The target is a barstar domain-containing protein from Acetobacteraceae, named after the inhibitor of the ribonuclease barnase. Its site combines helical surfaces with a short strand and neighbouring loops, mixing aromatic and charged side chains.

Target sequence: MPLTLVVHDLDMPGTATSPDALRAFHDAIWELAPTHWHVSSCSVLLNTSVSPTYLRDVLVRALGRAGGTPGLMLVTRVSDNAAWCGLPAEGEQWLRATVE

Starting nanobody, numbered sequentially along the chain: QVQLQESGGGLVQAGGSLRLSCAASGSVSPDAEYGWYRQAPGKQRELLASITSDGRTDYADSVKDRFTISRDNAKNTVYLQINSLKPEDTAVYYCNSRYASVGKPAKQYWGQGTQVTVSS

Predicted structure:
């Protein structure tokens, strides 16, 4: 199952994303990838087979139904050539199990 | 790591009521959100009600006036009161627990289900 990264601005300070829009975004992530990890407030790794284009479209549409829109969203596959530092132990464990 | 056990199902006549319970054990997060789902044979599993860690609830329109979700944090137990039951409510009822936060991978758990059968 490929690993996909979504970077967005929905939870940045000064961003006017409503609680309803954030909930719709999170619900769509749960539906598409029950196996996922919010690495930061503005990034999430998803274990999903849907294409990055499809994932972007579903997430933007979910936001739109709740009156929201991202200022930015980047969706990309994560290759097996990843490196990291400073991850909490559970997150590192999850990442190793998911990439391998 | 988290086990969910539903109970309280059974056979009941139309118009009756049941109280379903979902006991959570293991490494239960106080921040977990819980949901009740049901699945009739040949149908898709449907979300009926959810409750957040701070007690906010949400209901499917089809059950909004008849079903009530609640939680008892001291007992790690979630309840679904199901009133004015109809034959179309016949299904297996499942408890779900979800937790996702920044810095921790998302976790989702399902119970084994409890059968609710409503006779006409």
């Amino acid at each position: 199952m490929p690993l996909t990264l979504v970077v967005h601005d929905l939870d940045m300070p000064g961003t006017a994303t409503s609680p309803d829009a954030l909930r719709a975004f999170h619900d769509a992530i749960w539906e598409l990838a029950p196996t996922h990890w919010h690495v930061s407030s503005c990034s999430v790794l998803l274990n999903t087979s849907v294409s990055p284009t499809y994932l972007r479209d579903v997430l933007v549409r979910a936001l739109g139904r709740a009156g929201g829109t991202p200022g930015l969203m980047l969706v990309t596959r994560v290759s097996d050539n990843a490196a990291w530092c400073g991850l909490p132990a559970e997150g590192e464990q999850w990442l190793r199990a998911t990439v391998e | 790591q988290v086990q969910l056990q539903e109970s309280g199902g059974g056979l009941v006549q139309a118009g009756g009521s049941l109280r379903l319970s979902c006991a959570a054990s293991g490494s239960v997060s106080p921040d977990a959100e819980y949901g009740w789902y049901r699945q009739a044979p040949g149908k898709q599993r449907e979300l009926l009600a959810s409750i957040t860690s701070d007690g906010r609830t949400d209901y499917a329109d089809s059950v909004k006036d008849r079903f009530t979700i609640s939680r008892d944090n001291a007992k790690n137990t979630v309840y679904l009161q199901i009133n004015s039951l109809k034959p179309e409510d016949t299904a297996v009822y499942y408890c779900n627990s979800r937790y996702a936060s920044v810095g921790k991978p998302a976790k989702q758990y399902w119970g084994q289900g409890t059968q609710v059968t409503v006779s006409s």

Everything here comes from modelled complexes, so both structures and binding outcomes are predictions rather than measurements.

The nanobody initially binds mainly through CDR3, which lies against the target's helical Trp30, the strand from His36 to Ser40, and a helical patch at Glu90, Gly91 and Trp94. In CDR1, the binder's Glu33 forms a salt bridge with target Arg23. Each candidate is compared with the parent sequence, the best design up to that point. Edited positions always belong to the nanobody, and the residues they touch to the target.

The first candidate changes aspartate 58 to arginine, arginine 98 to aspartate and alanine 100 to serine. Asp58, in CDR2, grazes Arg23, while Arg98 and Ala100, in CDR3, rest on Trp30. Predicted affinity decreases sharply, and no reliable pose emerges. Both charge reversals look unfavourable, putting a positive charge near Arg23 and a negative one near the target's Asp27 and Glu31.

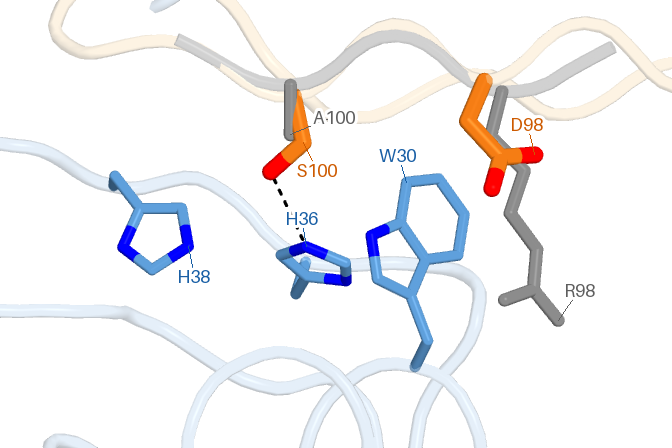
Alanine 100 to serine and arginine 98 to aspartate, with old side chains gray, new ones orange, and target Trp30, His36 and His38 blue. Here and below, any dashes link polar atoms that lie close in one sampled model; the text counts only contacts that most of the models share.

Next come lysine 104 to arginine and proline 105 to phenylalanine. Lys104 only brushes Trp37 and Glu90, whereas Pro105 nestles against Trp37, Glu90, Gly91 and Trp94. There is a large decrease in predicted affinity, with no dependable placement. Phenylalanine is the likelier cause, being bulkier and lacking proline's backbone restraint.

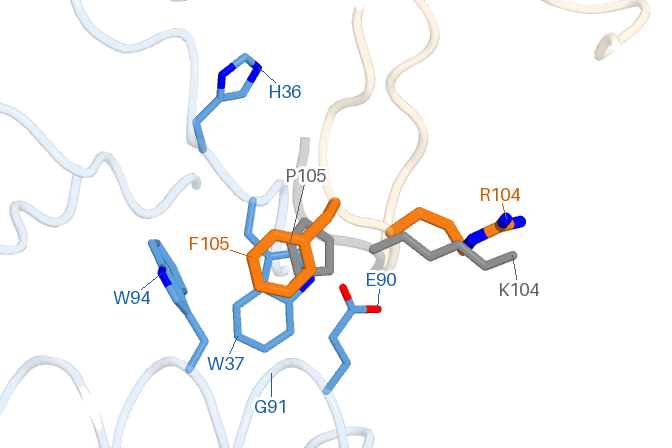
Proline 105 to phenylalanine and lysine 104 to arginine, near target Trp37, Glu90 and Trp94.

Another candidate takes tyrosine 99 to leucine, valine 102 to threonine and lysine 104 to threonine. Tyr99 skims Trp30, Val102 lies on Ser40 and Ser41, and Lys104 remains peripheral. Predicted affinity increases, and all three edits enter the parent sequence. Thr102 keeps the Ser40 contact and hydrogen-bonds to the Trp37 backbone, while Leu99 and Thr104 touch only lightly. Ala100 loses its packing on Trp30, and Gly103 its backbone bond to His38. Threonine plausibly suits the strand edge by adding a hydroxyl to valine's shape, though its contribution is not isolated.

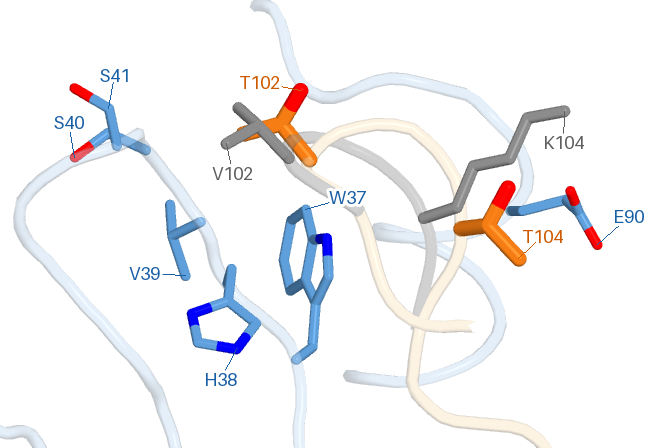
Valine 102 to threonine and lysine 104 to threonine, with target Trp37 to Ser41 and Glu90.

Threonine 52 to glutamate, glycine 103 to valine and threonine 104 to methionine alter marginal contacts: Thr52 with Arg23, Gly103 with Pro88 and Glu90, and Thr104 with Trp37 and Glu90. Predicted affinity decreases. Glu52 stays marginal, Val103 meets Pro88 and makes a backbone bond with Gly91, Met104 rests on Glu90, and Arg98 pairs with Asp27. However, Thr102 leaves Ser40 and Pro105 loses Glu90 and Gly91, suggesting that the gains displace more useful packing.

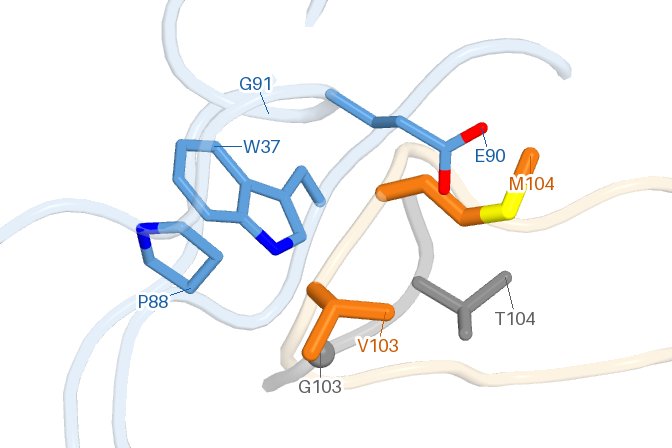
Glycine 103 to valine and threonine 104 to methionine, beside target Trp37, Pro88, Glu90 and Gly91.

The following candidate pairs arginine 56 to lysine with alanine 106 to leucine. Arg56, in CDR2, just reaches Pro19. Ala106 sits against Trp30 and His36, sharing a backbone hydrogen bond with the latter. Predicted affinity decreases steeply, and the pose becomes uncertain. Leucine may be too large to let the two backbones meet.

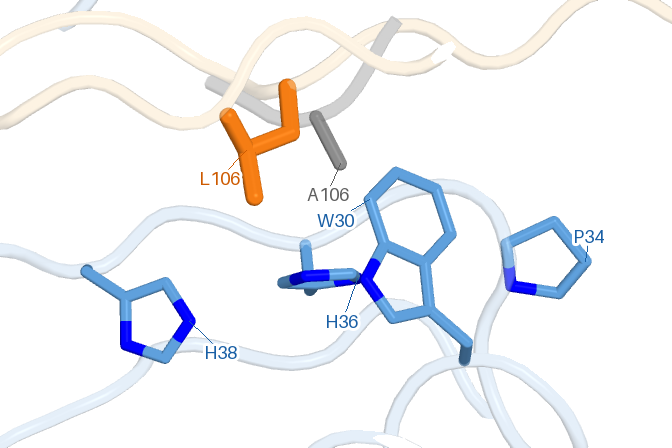
Alanine 106 to leucine, among target Trp30, Pro34, His36 and His38.

Glutamate 33 to histidine, arginine 56 to leucine and proline 105 to valine together replace the Arg23 salt bridge, the light Pro19 contact and the ring against Trp37 and Trp94. The result is a large decrease in predicted affinity and no convincing complex. Losing either the charge pair or proline's rigidity could be responsible.

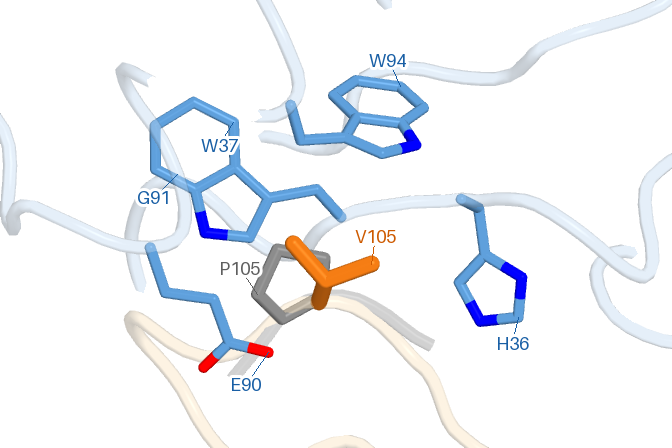
Proline 105 to valine, with target Trp37, Glu90, Gly91 and Trp94.

Alanine 100 to tyrosine comes with threonine 102 to asparagine. Ala100 now only grazes Trp30, His36 and His38, while Thr102 holds Trp37 and Ser40. Predicted affinity decreases greatly, leaving no trustworthy pose. Tyrosine may crowd the target's rings, and asparagine, though polar, lacks threonine's branched shape.

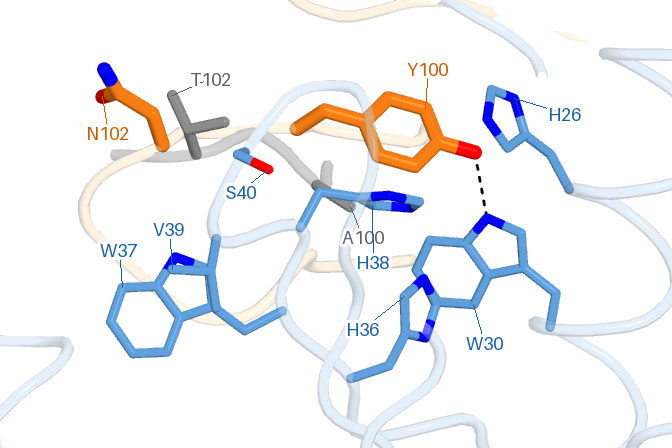
Threonine 102 to asparagine and alanine 100 to tyrosine, near target Trp30 and His36 to Ser40.

The next edits are glutamate 33 to tyrosine, serine 101 to proline and threonine 102 to tryptophan. Glu33 pairs with Arg23, Ser101 brushes Trp37 and His38, and Thr102 bonds to the strand. Predicted affinity decreases drastically, and the binder finds no settled position. The edits remove a charge, constrain the backbone and swap a hydroxyl for a large ring, any of which might explain it.

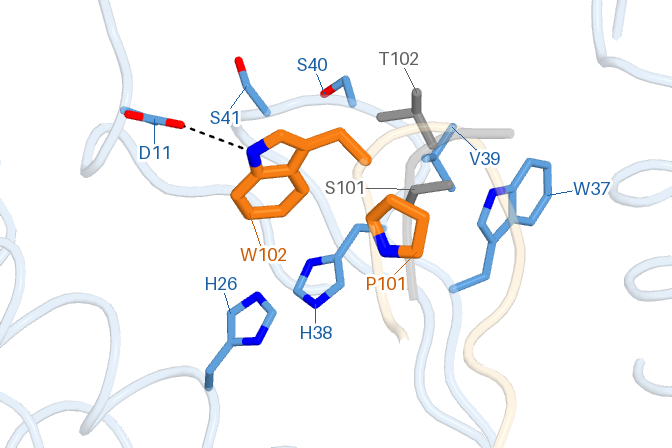
Threonine 102 to tryptophan and serine 101 to proline, along target Trp37 to Ser41.

Serine 101 to histidine and threonine 104 to lysine involve residues that skim Trp37, along with His38 and Glu90 respectively. Here predicted affinity decreases. His101 touches as lightly as serine did, and the restored Lys104 lies against Glu90 without a salt bridge. These contacts do not explain the loss.

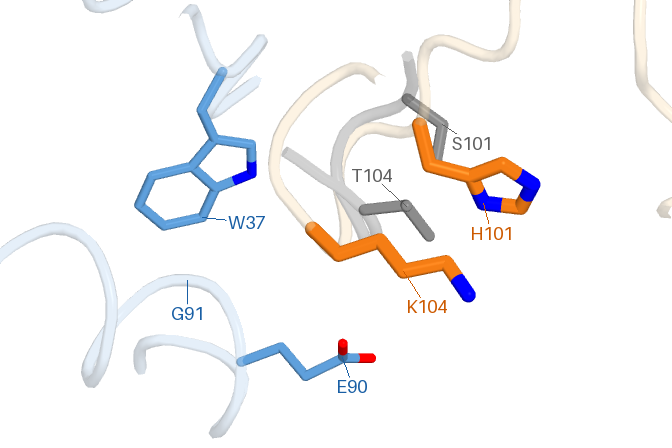
Threonine 104 to lysine and serine 101 to histidine, near target Trp37, Glu90 and Gly91.

Serine 101 to glutamate is then combined with alanine 106 to tyrosine, changing a light contact with the strand and a close one with Trp30 and His36. A steep decrease in predicted affinity follows, with no credible pose. As with leucine, crowding at 106 is a reasonable inference.

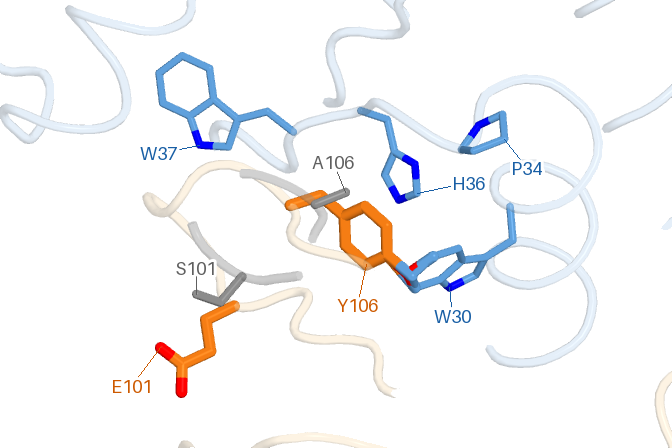
Alanine 106 to tyrosine and serine 101 to glutamate, with target Trp30, Pro34, His36 and Trp37.

Another candidate makes arginine 56 to phenylalanine, at the fringe by Pro19, and alanine 106 to valine, against Trp30 and His36. Predicted affinity decreases sharply, and the complex is poorly defined. Even valine may exceed the room at 106, although the edit at 56 could contribute.

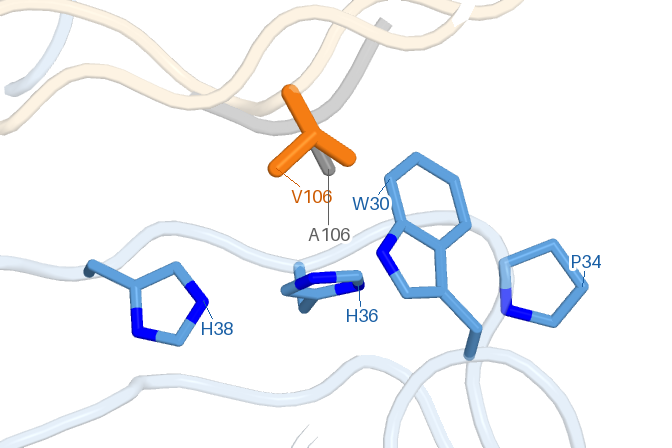
Alanine 106 to valine, beside target Trp30, Pro34, His36 and His38.

Arginine 98 to lysine and glycine 103 to asparagine change the residue lying on Trp30 and the one grazing Pro88 and Glu90. Predicted affinity is essentially unchanged, so the parent sequence stays. Lys98 still covers Trp30, as a long cationic side chain can, and Asn103 only brushes Pro88, Glu90 and Gly91.

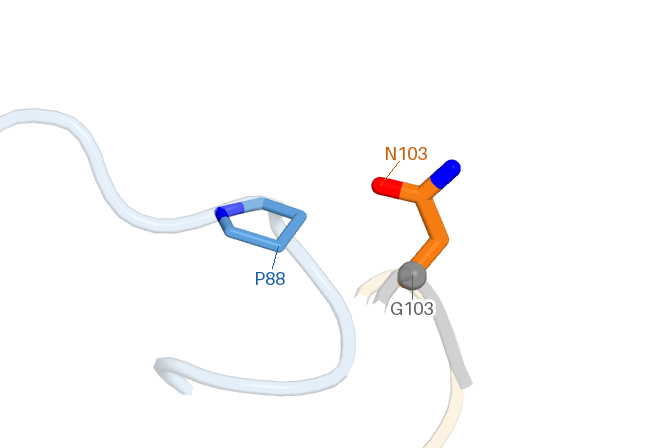
Glycine 103 to asparagine, next to target Pro88.

Arginine 56 to leucine and arginine 98 to glutamine neutralize the side chains by Pro19 and on Trp30. Predicted affinity decreases. Leu56 makes no lasting contact, while Gln98 stays on Trp30 and Ala100 packs there again. The Trp30 surroundings may prefer a positive charge, but the loss could also come from 56. Since a pose survives, Leu56 alone probably did not cause the earlier collapse.

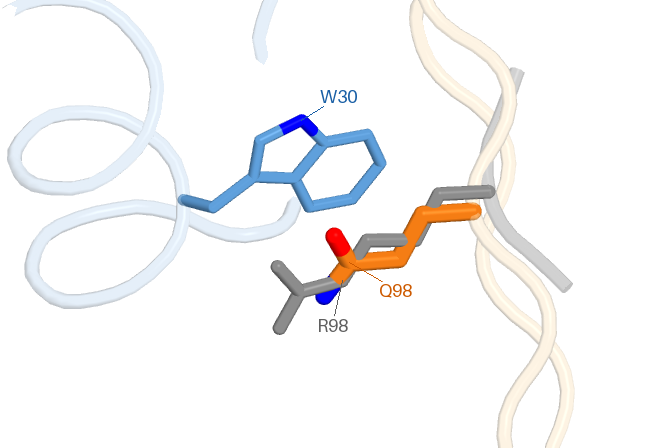
Arginine 98 to glutamine, against target Trp30.

Next are serine 101 to glycine, lightly touching Trp37 and His38, and proline 105 to isoleucine, in the patch between Trp37 and Trp94. The decrease in predicted affinity is large, and no stable placement is found. Both edits free the backbone, so the loop may no longer hold its shape.

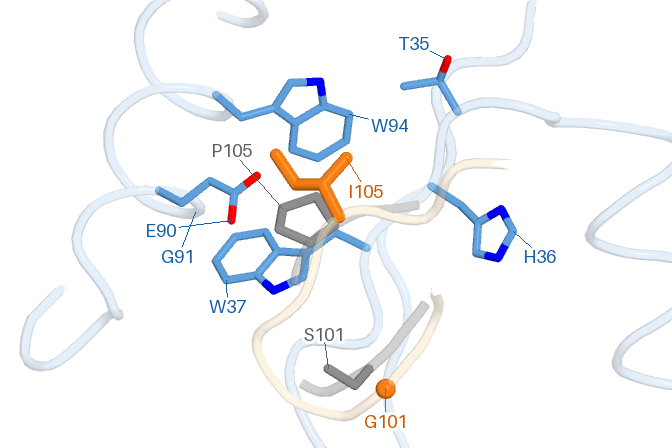
Proline 105 to isoleucine and serine 101 to glycine, with target Trp37, Glu90, Gly91 and Trp94.

Aspartate 58 to tyrosine and glycine 103 to isoleucine replace faint contacts, with Arg23 and with Pro88 and Glu90 respectively. Predicted affinity increases, and both edits are carried forward. Tyr58 packs against Arg23, Ile103 lightly touches Trp37, Pro88, Glu90 and Gly91, and Arg98 gains a salt bridge to Asp27. An aromatic ring is a good partner for arginine's flat, charged end, which may account for part of the gain.

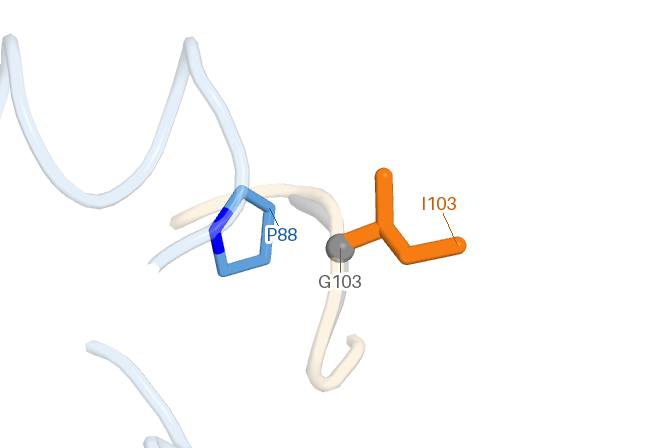
Glycine 103 to isoleucine, beside target Pro88.

From this parent sequence come arginine 98 to methionine, serine 101 to arginine and proline 105 to leucine. Arg98 engages Asp27 and Trp30, Ser101 skims the strand, and Pro105 occupies its tryptophan patch. Predicted affinity decreases heavily, without a reliable pose. Methionine cannot form the salt bridge, and proline's ring is again missing, so there are several likely causes.

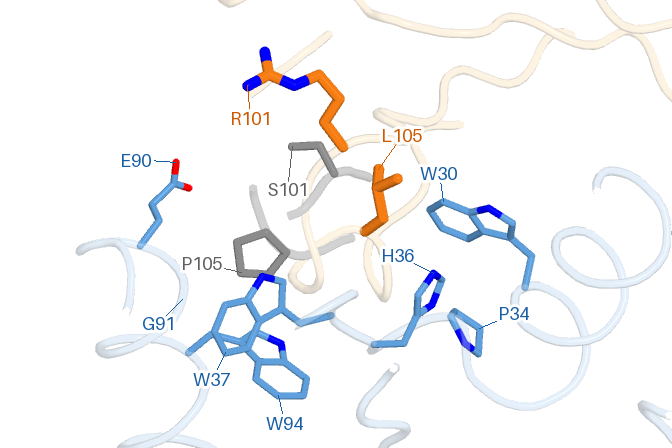
Proline 105 to leucine and serine 101 to arginine, laid onto the earlier design's pose near target Trp30, Trp37, Glu90 and Trp94.

Arginine 98 to lysine returns, now with leucine 99 to phenylalanine. Arg98 holds Asp27 and Trp30, and Leu99 grazes Trp30. This time predicted affinity decreases. Lys98 keeps Trp30 but loses Asp27, and Phe99 remains marginal; Glu33 regains a bridge to Arg23 and Thr102 packs on His38, without compensating. Lysine may have been tolerated earlier because that parent had no Asp27 bridge to lose, though Phe99 could also matter.

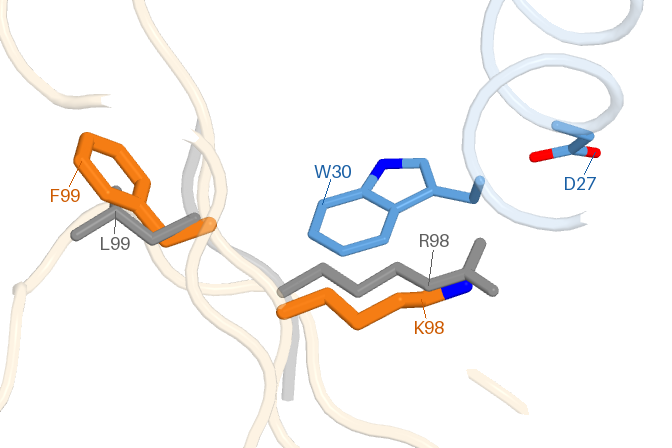
Arginine 98 to lysine and leucine 99 to phenylalanine, with target Asp27 and Trp30.

Threonine 102 to isoleucine, alanine 106 to threonine and lysine 107 to proline alter the bond to Trp37, the fit against Trp30 and His36, and a salt bridge with Glu90. Predicted affinity decreases severely, and the pose is unresolved. Losing a hydroxyl, enlarging 106 and removing a charge could each contribute.

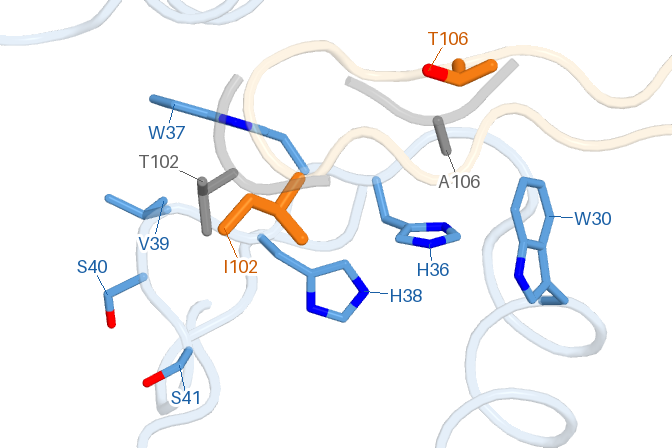
Threonine 102 to isoleucine and alanine 106 to threonine, laid onto the earlier design's pose by target Trp30 and His36 to Ser41.

Glutamate 33 to aspartate and serine 50 to glutamine change CDR1 and CDR2 residues that make no persistent contact in this parent sequence. Predicted affinity increases, and both edits are kept. Asp33 stays out of steady contact, but Gln50 hydrogen-bonds to Arg23. Glutamine's longer reach is the likely benefit, although the edits are not separated.

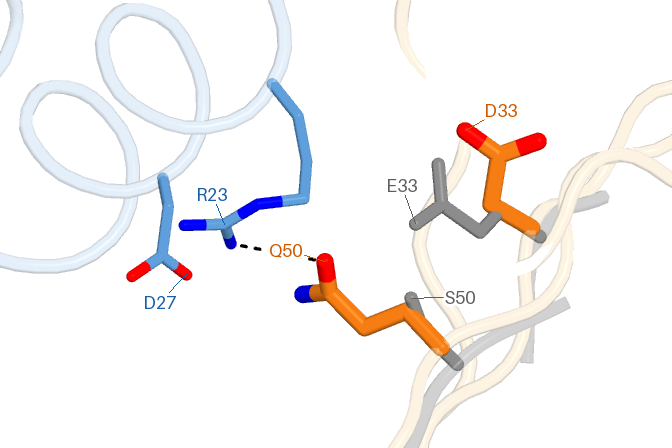
Serine 50 to glutamine and glutamate 33 to aspartate, near target Arg23 and Asp27.

That candidate is the best overall, with a confidently modelled interface and far higher predicted affinity than the start. It carries Asp33, Gln50, Tyr58, Leu99, Thr102, Ile103 and Thr104.

Final sequence: QVQLQESGGGLVQAGGSLRLSCAASGSVSPDADYGWYRQAPGKQRELLAQITSDGRTYYADSVKDRFTISRDNAKNTVYLQINSLKPEDTAVYYCNSRLASTITPAKQYWGQGTQVTVSS

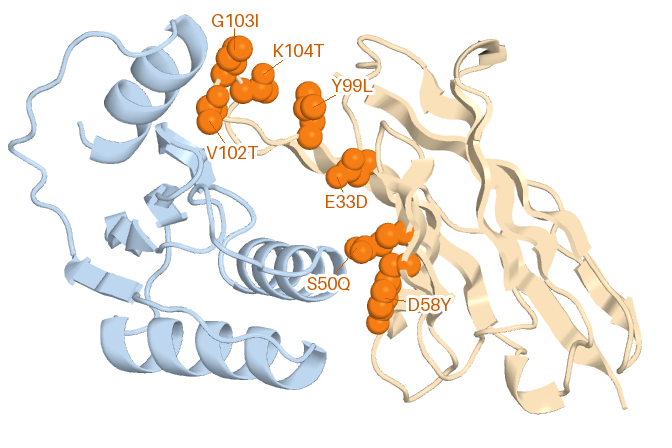
The whole final complex, with the target pale blue, the binder pale orange, and side chains that differ from the start as orange spheres.

For this target, the predictions favor a CDR3 that fits closely along the strand. The binder's Pro105 sits against target Trp37, Glu90, Gly91 and Trp94, and its small Ala106 allows backbone bonding to His36. Every candidate replacing either loses its pose, though always with other edits present. Threonine suits binder position 102, bonding to Trp37 and packing on Ser40. Arginine suits 98, where it lies on Trp30 and finally bridges both Asp27 and Glu31. The binder's Lys107 pairs with Glu90, and its Gln108 adds packing on Trp30.

In CDR2, the predictions favor meeting target Arg23 with a hydrogen-bonding glutamine at 50 and an aromatic ring at 58, while Arg56 rests on target Pro19. Binder positions 103 and 104 accept more variety, but no candidate replacing Ser101 improves. The changes to avoid are added bulk at 100, 102 or 106, loss of proline at 105, loss of the positive charge at 98, and new contacts that pull the loop away from those it already makes.